Nanobody mutants against nitrogen fixation protein NifHD

Target, NifHD from Bacillota (possibly a single domain of it): MIEIKAIIRREKVELVKQKLSEQGFAGLTHWHVMGRGKQKGVVIDGFCYDELPKEMIYIVVHDEDKTAVVTTIINMSKTSPKGKAGDGRIFVNHIDEGYTISTQLL

Starting nanobody (VHH): QVQLVESGGGLVQAGDSLRLSCAASGRIFIIRAVAWFRQAPGKEREFVAAIYWYDDKTYYADSVRGRFTISKDNAKNTVNLRMNSLKSEDTAIYYCAAIKLGQSSDIPDPSDYNYWGQGTQVTVSS

Here is the predicted structure of the unmutated complex.
Amino acid sequence: MIEIKAIIRREKVELVKQKLSEQGFAGLTHWHVMGRGKQKGVVIDGFCYDELPKEMIYIVVHDEDKTAVVTTIINMSKTSPKGKAGDGRIFVNHIDEGYTISTQLL
Amino acid sequence: QVQLVESGGGLVQAGDSLRLSCAASGRIFIIRAVAWFRQAPGKEREFVAAIYWYDDKTYYADSVRGRFTISKDNAKNTVNLRMNSLKSEDTAIYYCAAIKLGQSSDIPDPSDYNYWGQGTQVTVSS
């Protein structure tokens, strides 16, 4: 099993969730985060904000489905055909063990 | 939800080459992998080759490794099987099949495949 952590634009979350659900990946968790990029933040009313609102998506999948899920998240999170800075990042890790509280399945 | 249509079967001589195609249509975004299976008269379906839909990783049965090549044409949503150095033992009905995402599966196990084509006959004469 692998975990996939994607930090994406908040406005893209519903598109990503919908596409993943259509592919049979209904189980995911997401929450609000603030991201700091390598570039300057934004200036609003003379104040500089160096963090931007983003969304974390967390999903656990079979190893064989890694590329399908990563490709889906990339394609749904892009704001242009090739993507743009700030569209997000995806991290993939192997999970040694996982448990479902209601069924105690590993 | 996914339709698979094979083409390219026929009668050939031992040592010849042949190319099979499998056209996928419908909800192809749910596909994990596409495989070719074959069934000779009086035998069970056997795994030939598979390709993963999204990363192009391939698997081959030992009996065809080095002779057969599986590939995918993303523009046409087709999976091709190029069969070189054909032998009489390669005579069979060849089936295209697909596994969907999000399930446990064993690539060589035909019982794990959700969608099947109708098959195309390949006959290799000696």

The site on the target comprised helix residues Lys19, Glu22, Gln23, Glu64, Asp65, Thr67 and Ala68, with loop residues Gly24, Phe25 and His62. All three of the nanobody's CDR loops reached it. Numbering is sequential along each chain and follows no antibody scheme. All structures were predicted, and every binding outcome came from scoring their interfaces, with nothing measured.

1. S104R+D106N changed CDR3, where Ser104 grazed target His62 and Asp106 had no lasting contact. The mutant was predicted to bind better and became the parent sequence. Neither new residue added a contact, and binder Tyr54 lost its packing against target Thr71, so contacts did not explain the gain. A more positive loop may have suited the acidic site.

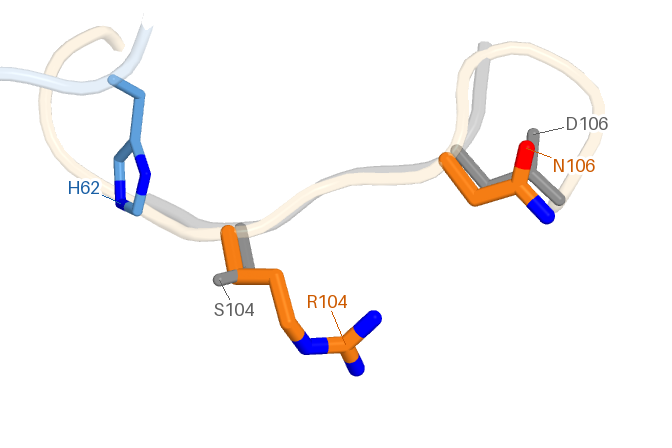
S104R+D106N beside target His62, with old side chains in gray, new ones in orange and target residues in blue. The close-ups each come from a single predicted structure, whose polar contacts are dashed; a bond that most other predictions lack is treated as absent in the text.

2. D55L+L101F replaced Asp55 in CDR2, which hydrogen-bonded to and rested on target Thr67, and Leu101 in CDR3, which lay against target Gln23, Phe25, Asp65 and Ala68. By the score it was far inferior to the parent sequence. No reliable binding pose emerged. Crowding by the ring or a poorly suited leucine at 55 could have been responsible.

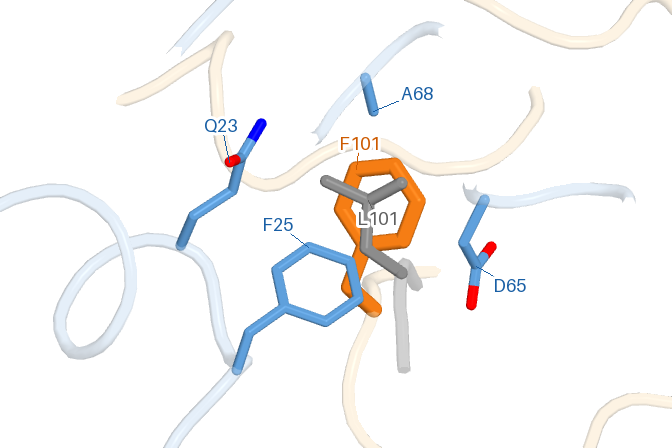
L101F with target Gln23, Phe25, Asp65 and Ala68.

3. L101P+Q103S altered the same packed leucine along with Gln103, which only brushed target His62. Predicted binding was much worse, and the nanobody could not be placed with confidence. Leu101 had more contact to lose, making its swap the likelier cause, though this pair did not separate the two.

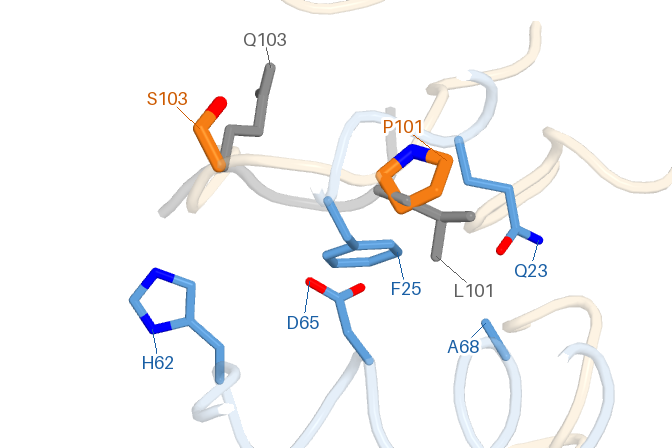
L101P+Q103S with target Gln23, Phe25, His62, Asp65 and Ala68.

4. Y54T+G102R removed a CDR2 tyrosine that hydrogen-bonded to target Gln23 and covered Thr67 and Ala68, plus a CDR3 glycine whose backbone hydrogen-bonded to target Asp65. This mutant was predicted to bind far worse. Its pose was uncertain. Threonine was probably too short to do the tyrosine's work, but arginine may also have fitted badly.

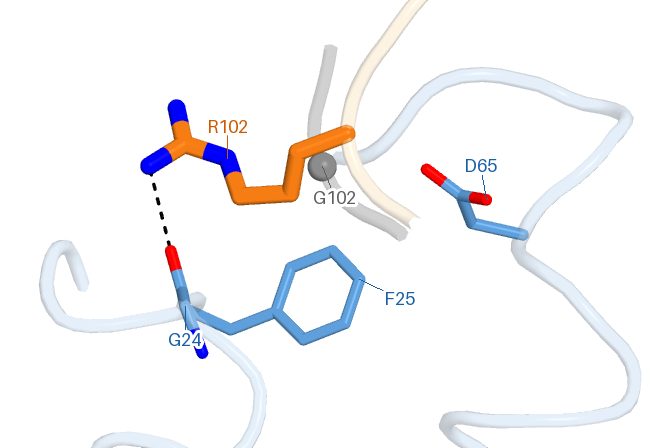
G102R with target Gly24, Phe25 and Asp65.

5. L101P alone replaced the leucine seated against target Gln23, Phe25, Asp65 and Ala68. The result was far inferior by the score, with no dependable pose. This swap was therefore enough to do the damage without Q103S. Proline likely gave up the leucine's packing while also constraining the CDR3 backbone.

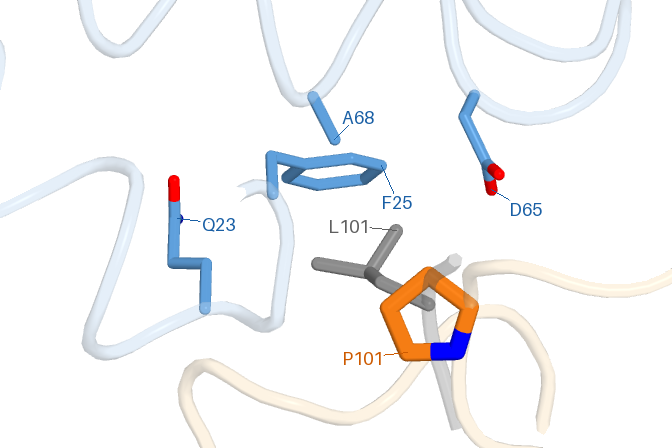
L101P with target Gln23, Phe25, Asp65 and Ala68.

6. L101S+S105E changed that leucine and Ser105, which in the parent sequence hydrogen-bonded to target Glu64. The pair was predicted to bind much worse, and the bound arrangement was unresolved. Serine at 101 presumably left the nonpolar patch uncovered, while glutamate at 105 may have been repelled by Glu64.

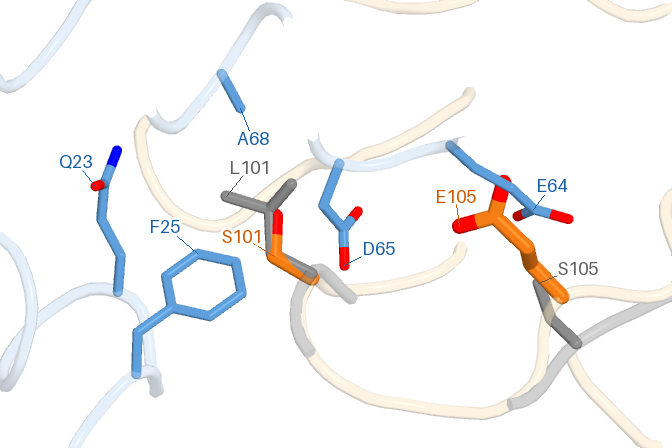
L101S+S105E laid onto the parent sequence's pose, with target Gln23, Phe25, Glu64, Asp65 and Ala68.

7. F29R+Y52W swapped two aromatics. Phe29 in CDR1 leaned on target Glu22 and Gln23, with a backbone hydrogen bond to the latter, and Tyr52 in CDR2 lay against target Glu64. The score put this mutant far below the parent sequence, and no trustworthy pose was found. Losing the flat ring at 29 or enlarging the one at 52 could each have spoiled the fit.

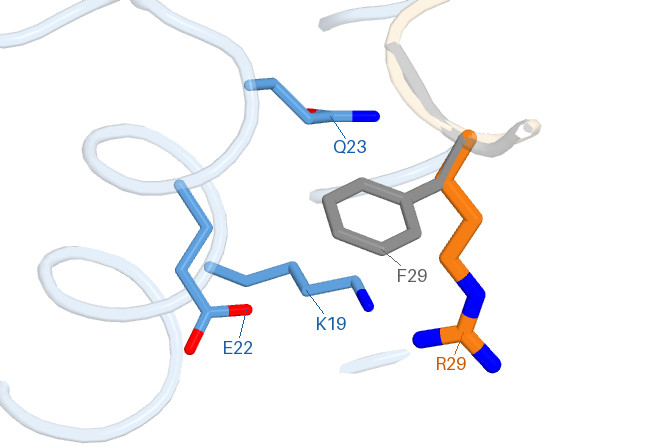
F29R laid onto the parent sequence's pose, with target Lys19, Glu22 and Gln23.

8. G102F added a ring where glycine had offered only a backbone hydrogen bond to target Asp65. Predicted binding was about the same, and the swap was not kept. Phe102 retained that bond and touched target Gln23, Gly24, Phe25, Val61, Asp65 and Val69. Binder Tyr54 regained target Thr71, but binder Leu101 lost target Phe25. The position apparently had room for bulk, although the new packing may have been offset by the leucine's loss.

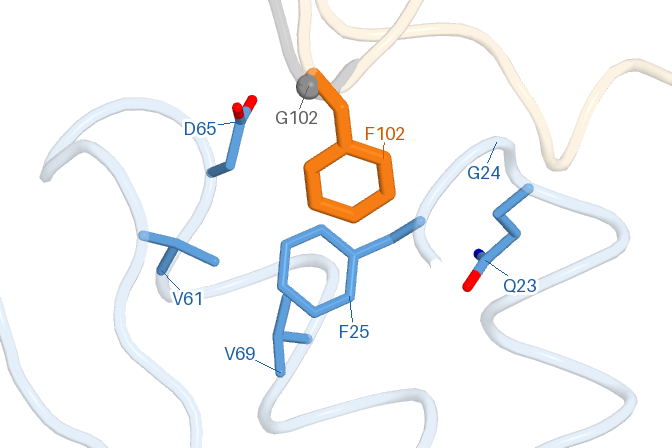
G102F with target Gln23, Gly24, Phe25, Val61, Asp65 and Val69.

9. L101Y put an aromatic in place of the leucine contacting target Gln23, Phe25, Asp65 and Ala68. It was predicted to bind far worse and yielded no convincing pose. Together with the phenylalanine, proline and serine mutants, this suggested that the spot needed leucine's particular size and shape.

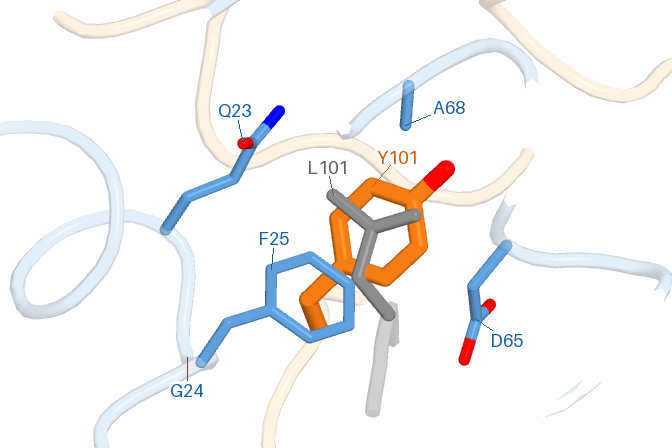
L101Y with target Gln23, Gly24, Phe25, Asp65 and Ala68.

10. D55S+D109N removed two acids: Asp55, hydrogen-bonded to and packed against target Thr67, and Asp109 in CDR3, which had no regular partner on the target. The mutant was superior by the score and became the parent sequence. Ser55 kept the packing without the hydrogen bond, and Asn109 made no stable contact. Less negative charge facing an acidic site was a plausible reason, but neither swap could be credited alone.

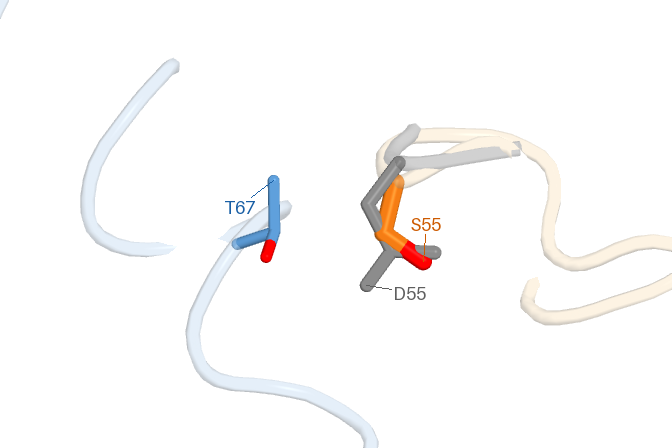
D55S with target Thr67.

11. G102N replaced the glycine whose backbone bonded to target Asp65. It was predicted to bind better and was carried forward. Asn102 preserved that bond, added a hydrogen bond to the backbone of target Gly24 and settled against Phe25. The compact amide seemed to satisfy a backbone group in the target loop without displacing binder Leu101 from Phe25, as phenylalanine had done.

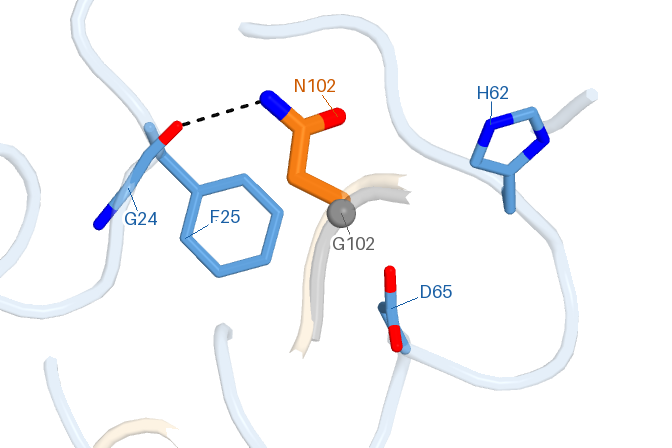
G102N with target Gly24, Phe25, His62 and Asp65.

12. I107V+P108S changed two CDR3 residues that lacked persistent target contacts. The score was essentially unchanged, and the parent sequence stood. Val107 and Ser108 also stayed off the target, which probably explained the indifference.

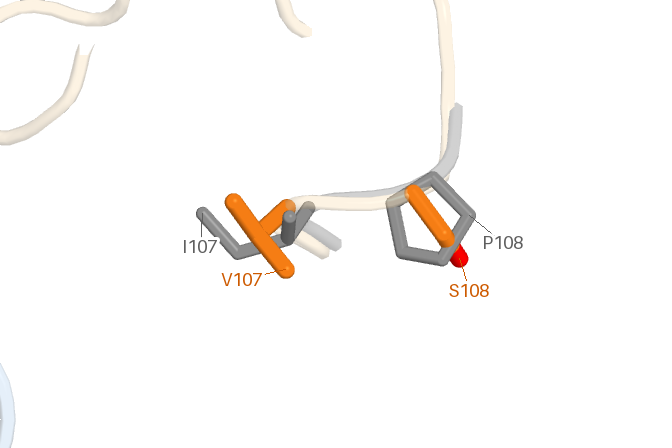
I107V+P108S, with no target residue near enough to draw.

13. R32H+Y52H replaced Arg32 in CDR1, which lay against target Glu64 and formed salt bridges with Glu64 and Asp65, and Tyr52, which also rested on Glu64. The mutant was far inferior by the score. His32 still touched Glu64 but made neither salt bridge, and His52 lost steady contact. Binder Asn102 gained packing on target Gly24, while binder Leu101 lost Asp65. Short, mostly neutral histidine was probably a poor substitute for arginine, though the missing tyrosine may have contributed.

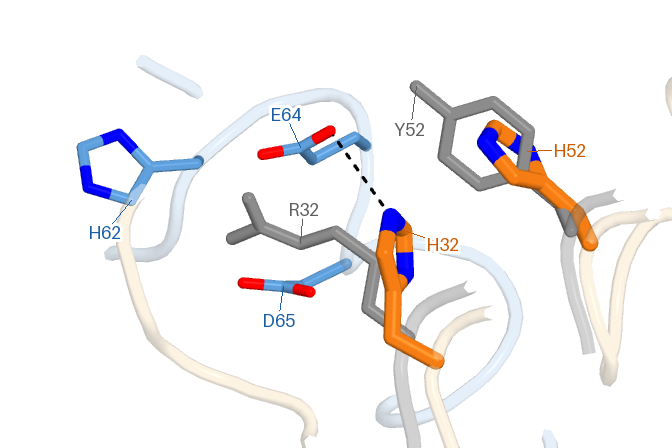
R32H+Y52H with target His62, Glu64 and Asp65.

14. S111K added a positive charge at a CDR3 serine that did not engage the target. Predicted binding stayed level, and the swap was set aside. Lys111 found no partner either, suggesting that any benefit from charge depended on its location.

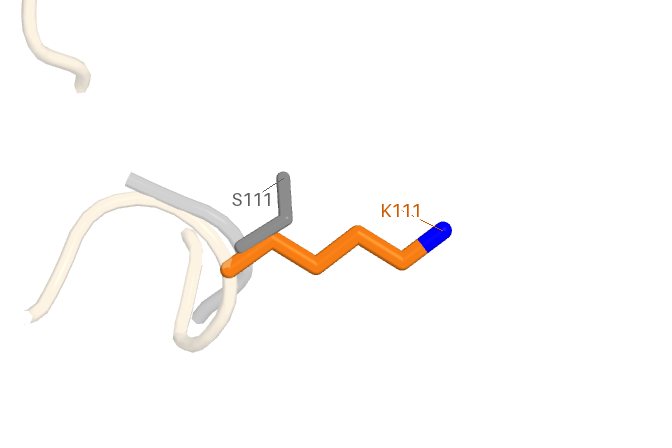
S111K, with no target residue within drawing range.

15. I28T+S111K paired that swap with one in CDR1, where Ile28 likewise had no consistent target contact. The mutant scored about the same as the parent sequence and was not adopted. Neither new residue engaged the target, so position 28 appeared tolerant despite lying between two contact residues.

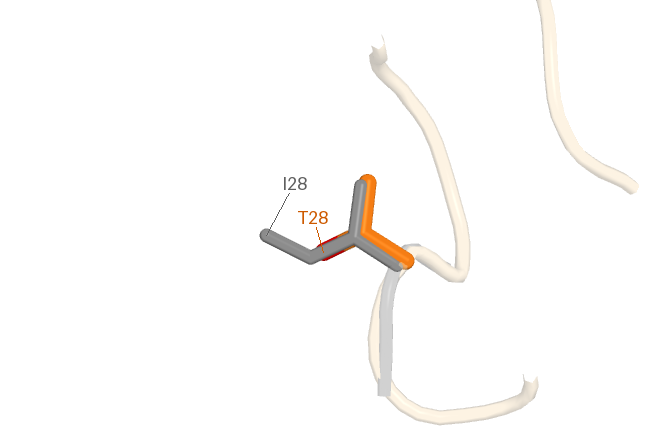
I28T, with no target residue close enough to show.

16. S55H+R104D changed Ser55, resting on target Thr67, and Arg104, in glancing contact with target His62. It was predicted to bind far worse. His55 and Asp104 kept those same contacts, which left the drop unexplained by contacts alone. Reversing the charge at 104 near an acidic surface would fit the trend of mutants 1 and 10, but histidine's bulk at 55 could not be excluded.

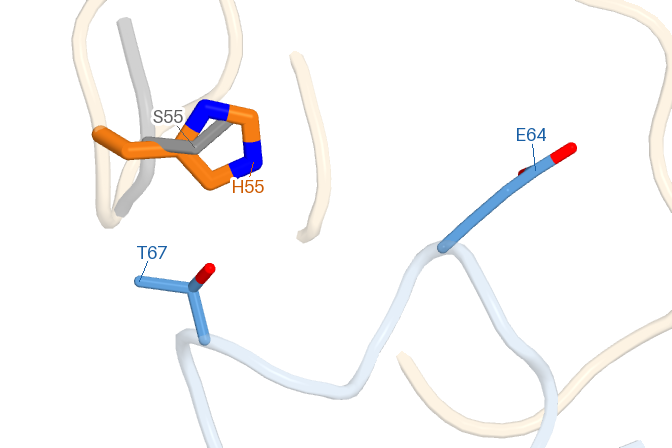
S55H with target Glu64 and Thr67.

The best design was mutant 11, carrying D55S+G102N+S104R+D106N+D109N. It was predicted to bind far better than the starting nanobody, with moderate confidence in the modelled interface.

Final sequence: QVQLVESGGGLVQAGDSLRLSCAASGRIFIIRAVAWFRQAPGKEREFVAAIYWYSDKTYYADSVRGRFTISKDNAKNTVNLRMNSLKSEDTAIYYCAAIKLNQRSNIPNPSDYNYWGQGTQVTVSS

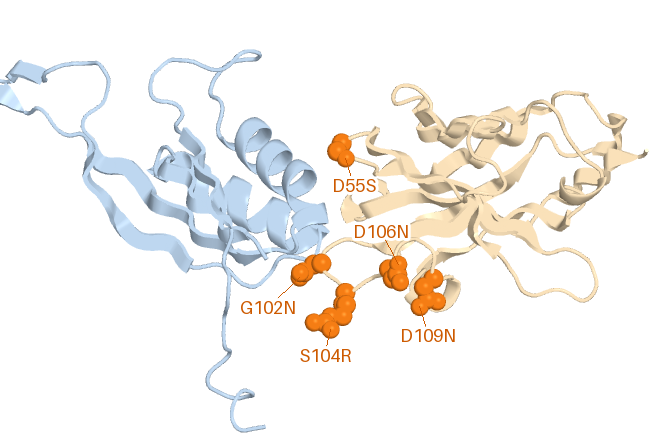
The whole final complex, with the target in pale blue, the binder in pale orange and side chains differing from the start as orange spheres.

The predictions favored an interface built on binder Leu101 against target Gln23, Phe25, Asp65 and Ala68, with a compact amide at 102 bonding to the target's Gly24 backbone. They also favored a long, positive side chain at binder position 32 for target Glu64 and Asp65, the aromatics Phe29, Tyr52 and Tyr54 against the target's helices, and a small neutral residue at 55, although these positions were only changed in pairs. Binder Arg27, bonded to the backbone of target Glu22, and Ile30, against target Gln23, went untested.

The computed trend further favored fewer acids on the binder, with arginine at 104 and asparagine at 106 and 109, while the swaps tried at 28, 107, 108 and 111 mattered little. The predictions argued most clearly against replacing Leu101, and more tentatively against losing the Arg32 salt bridges, altering the contacting aromatics or placing acids at 104 or 105.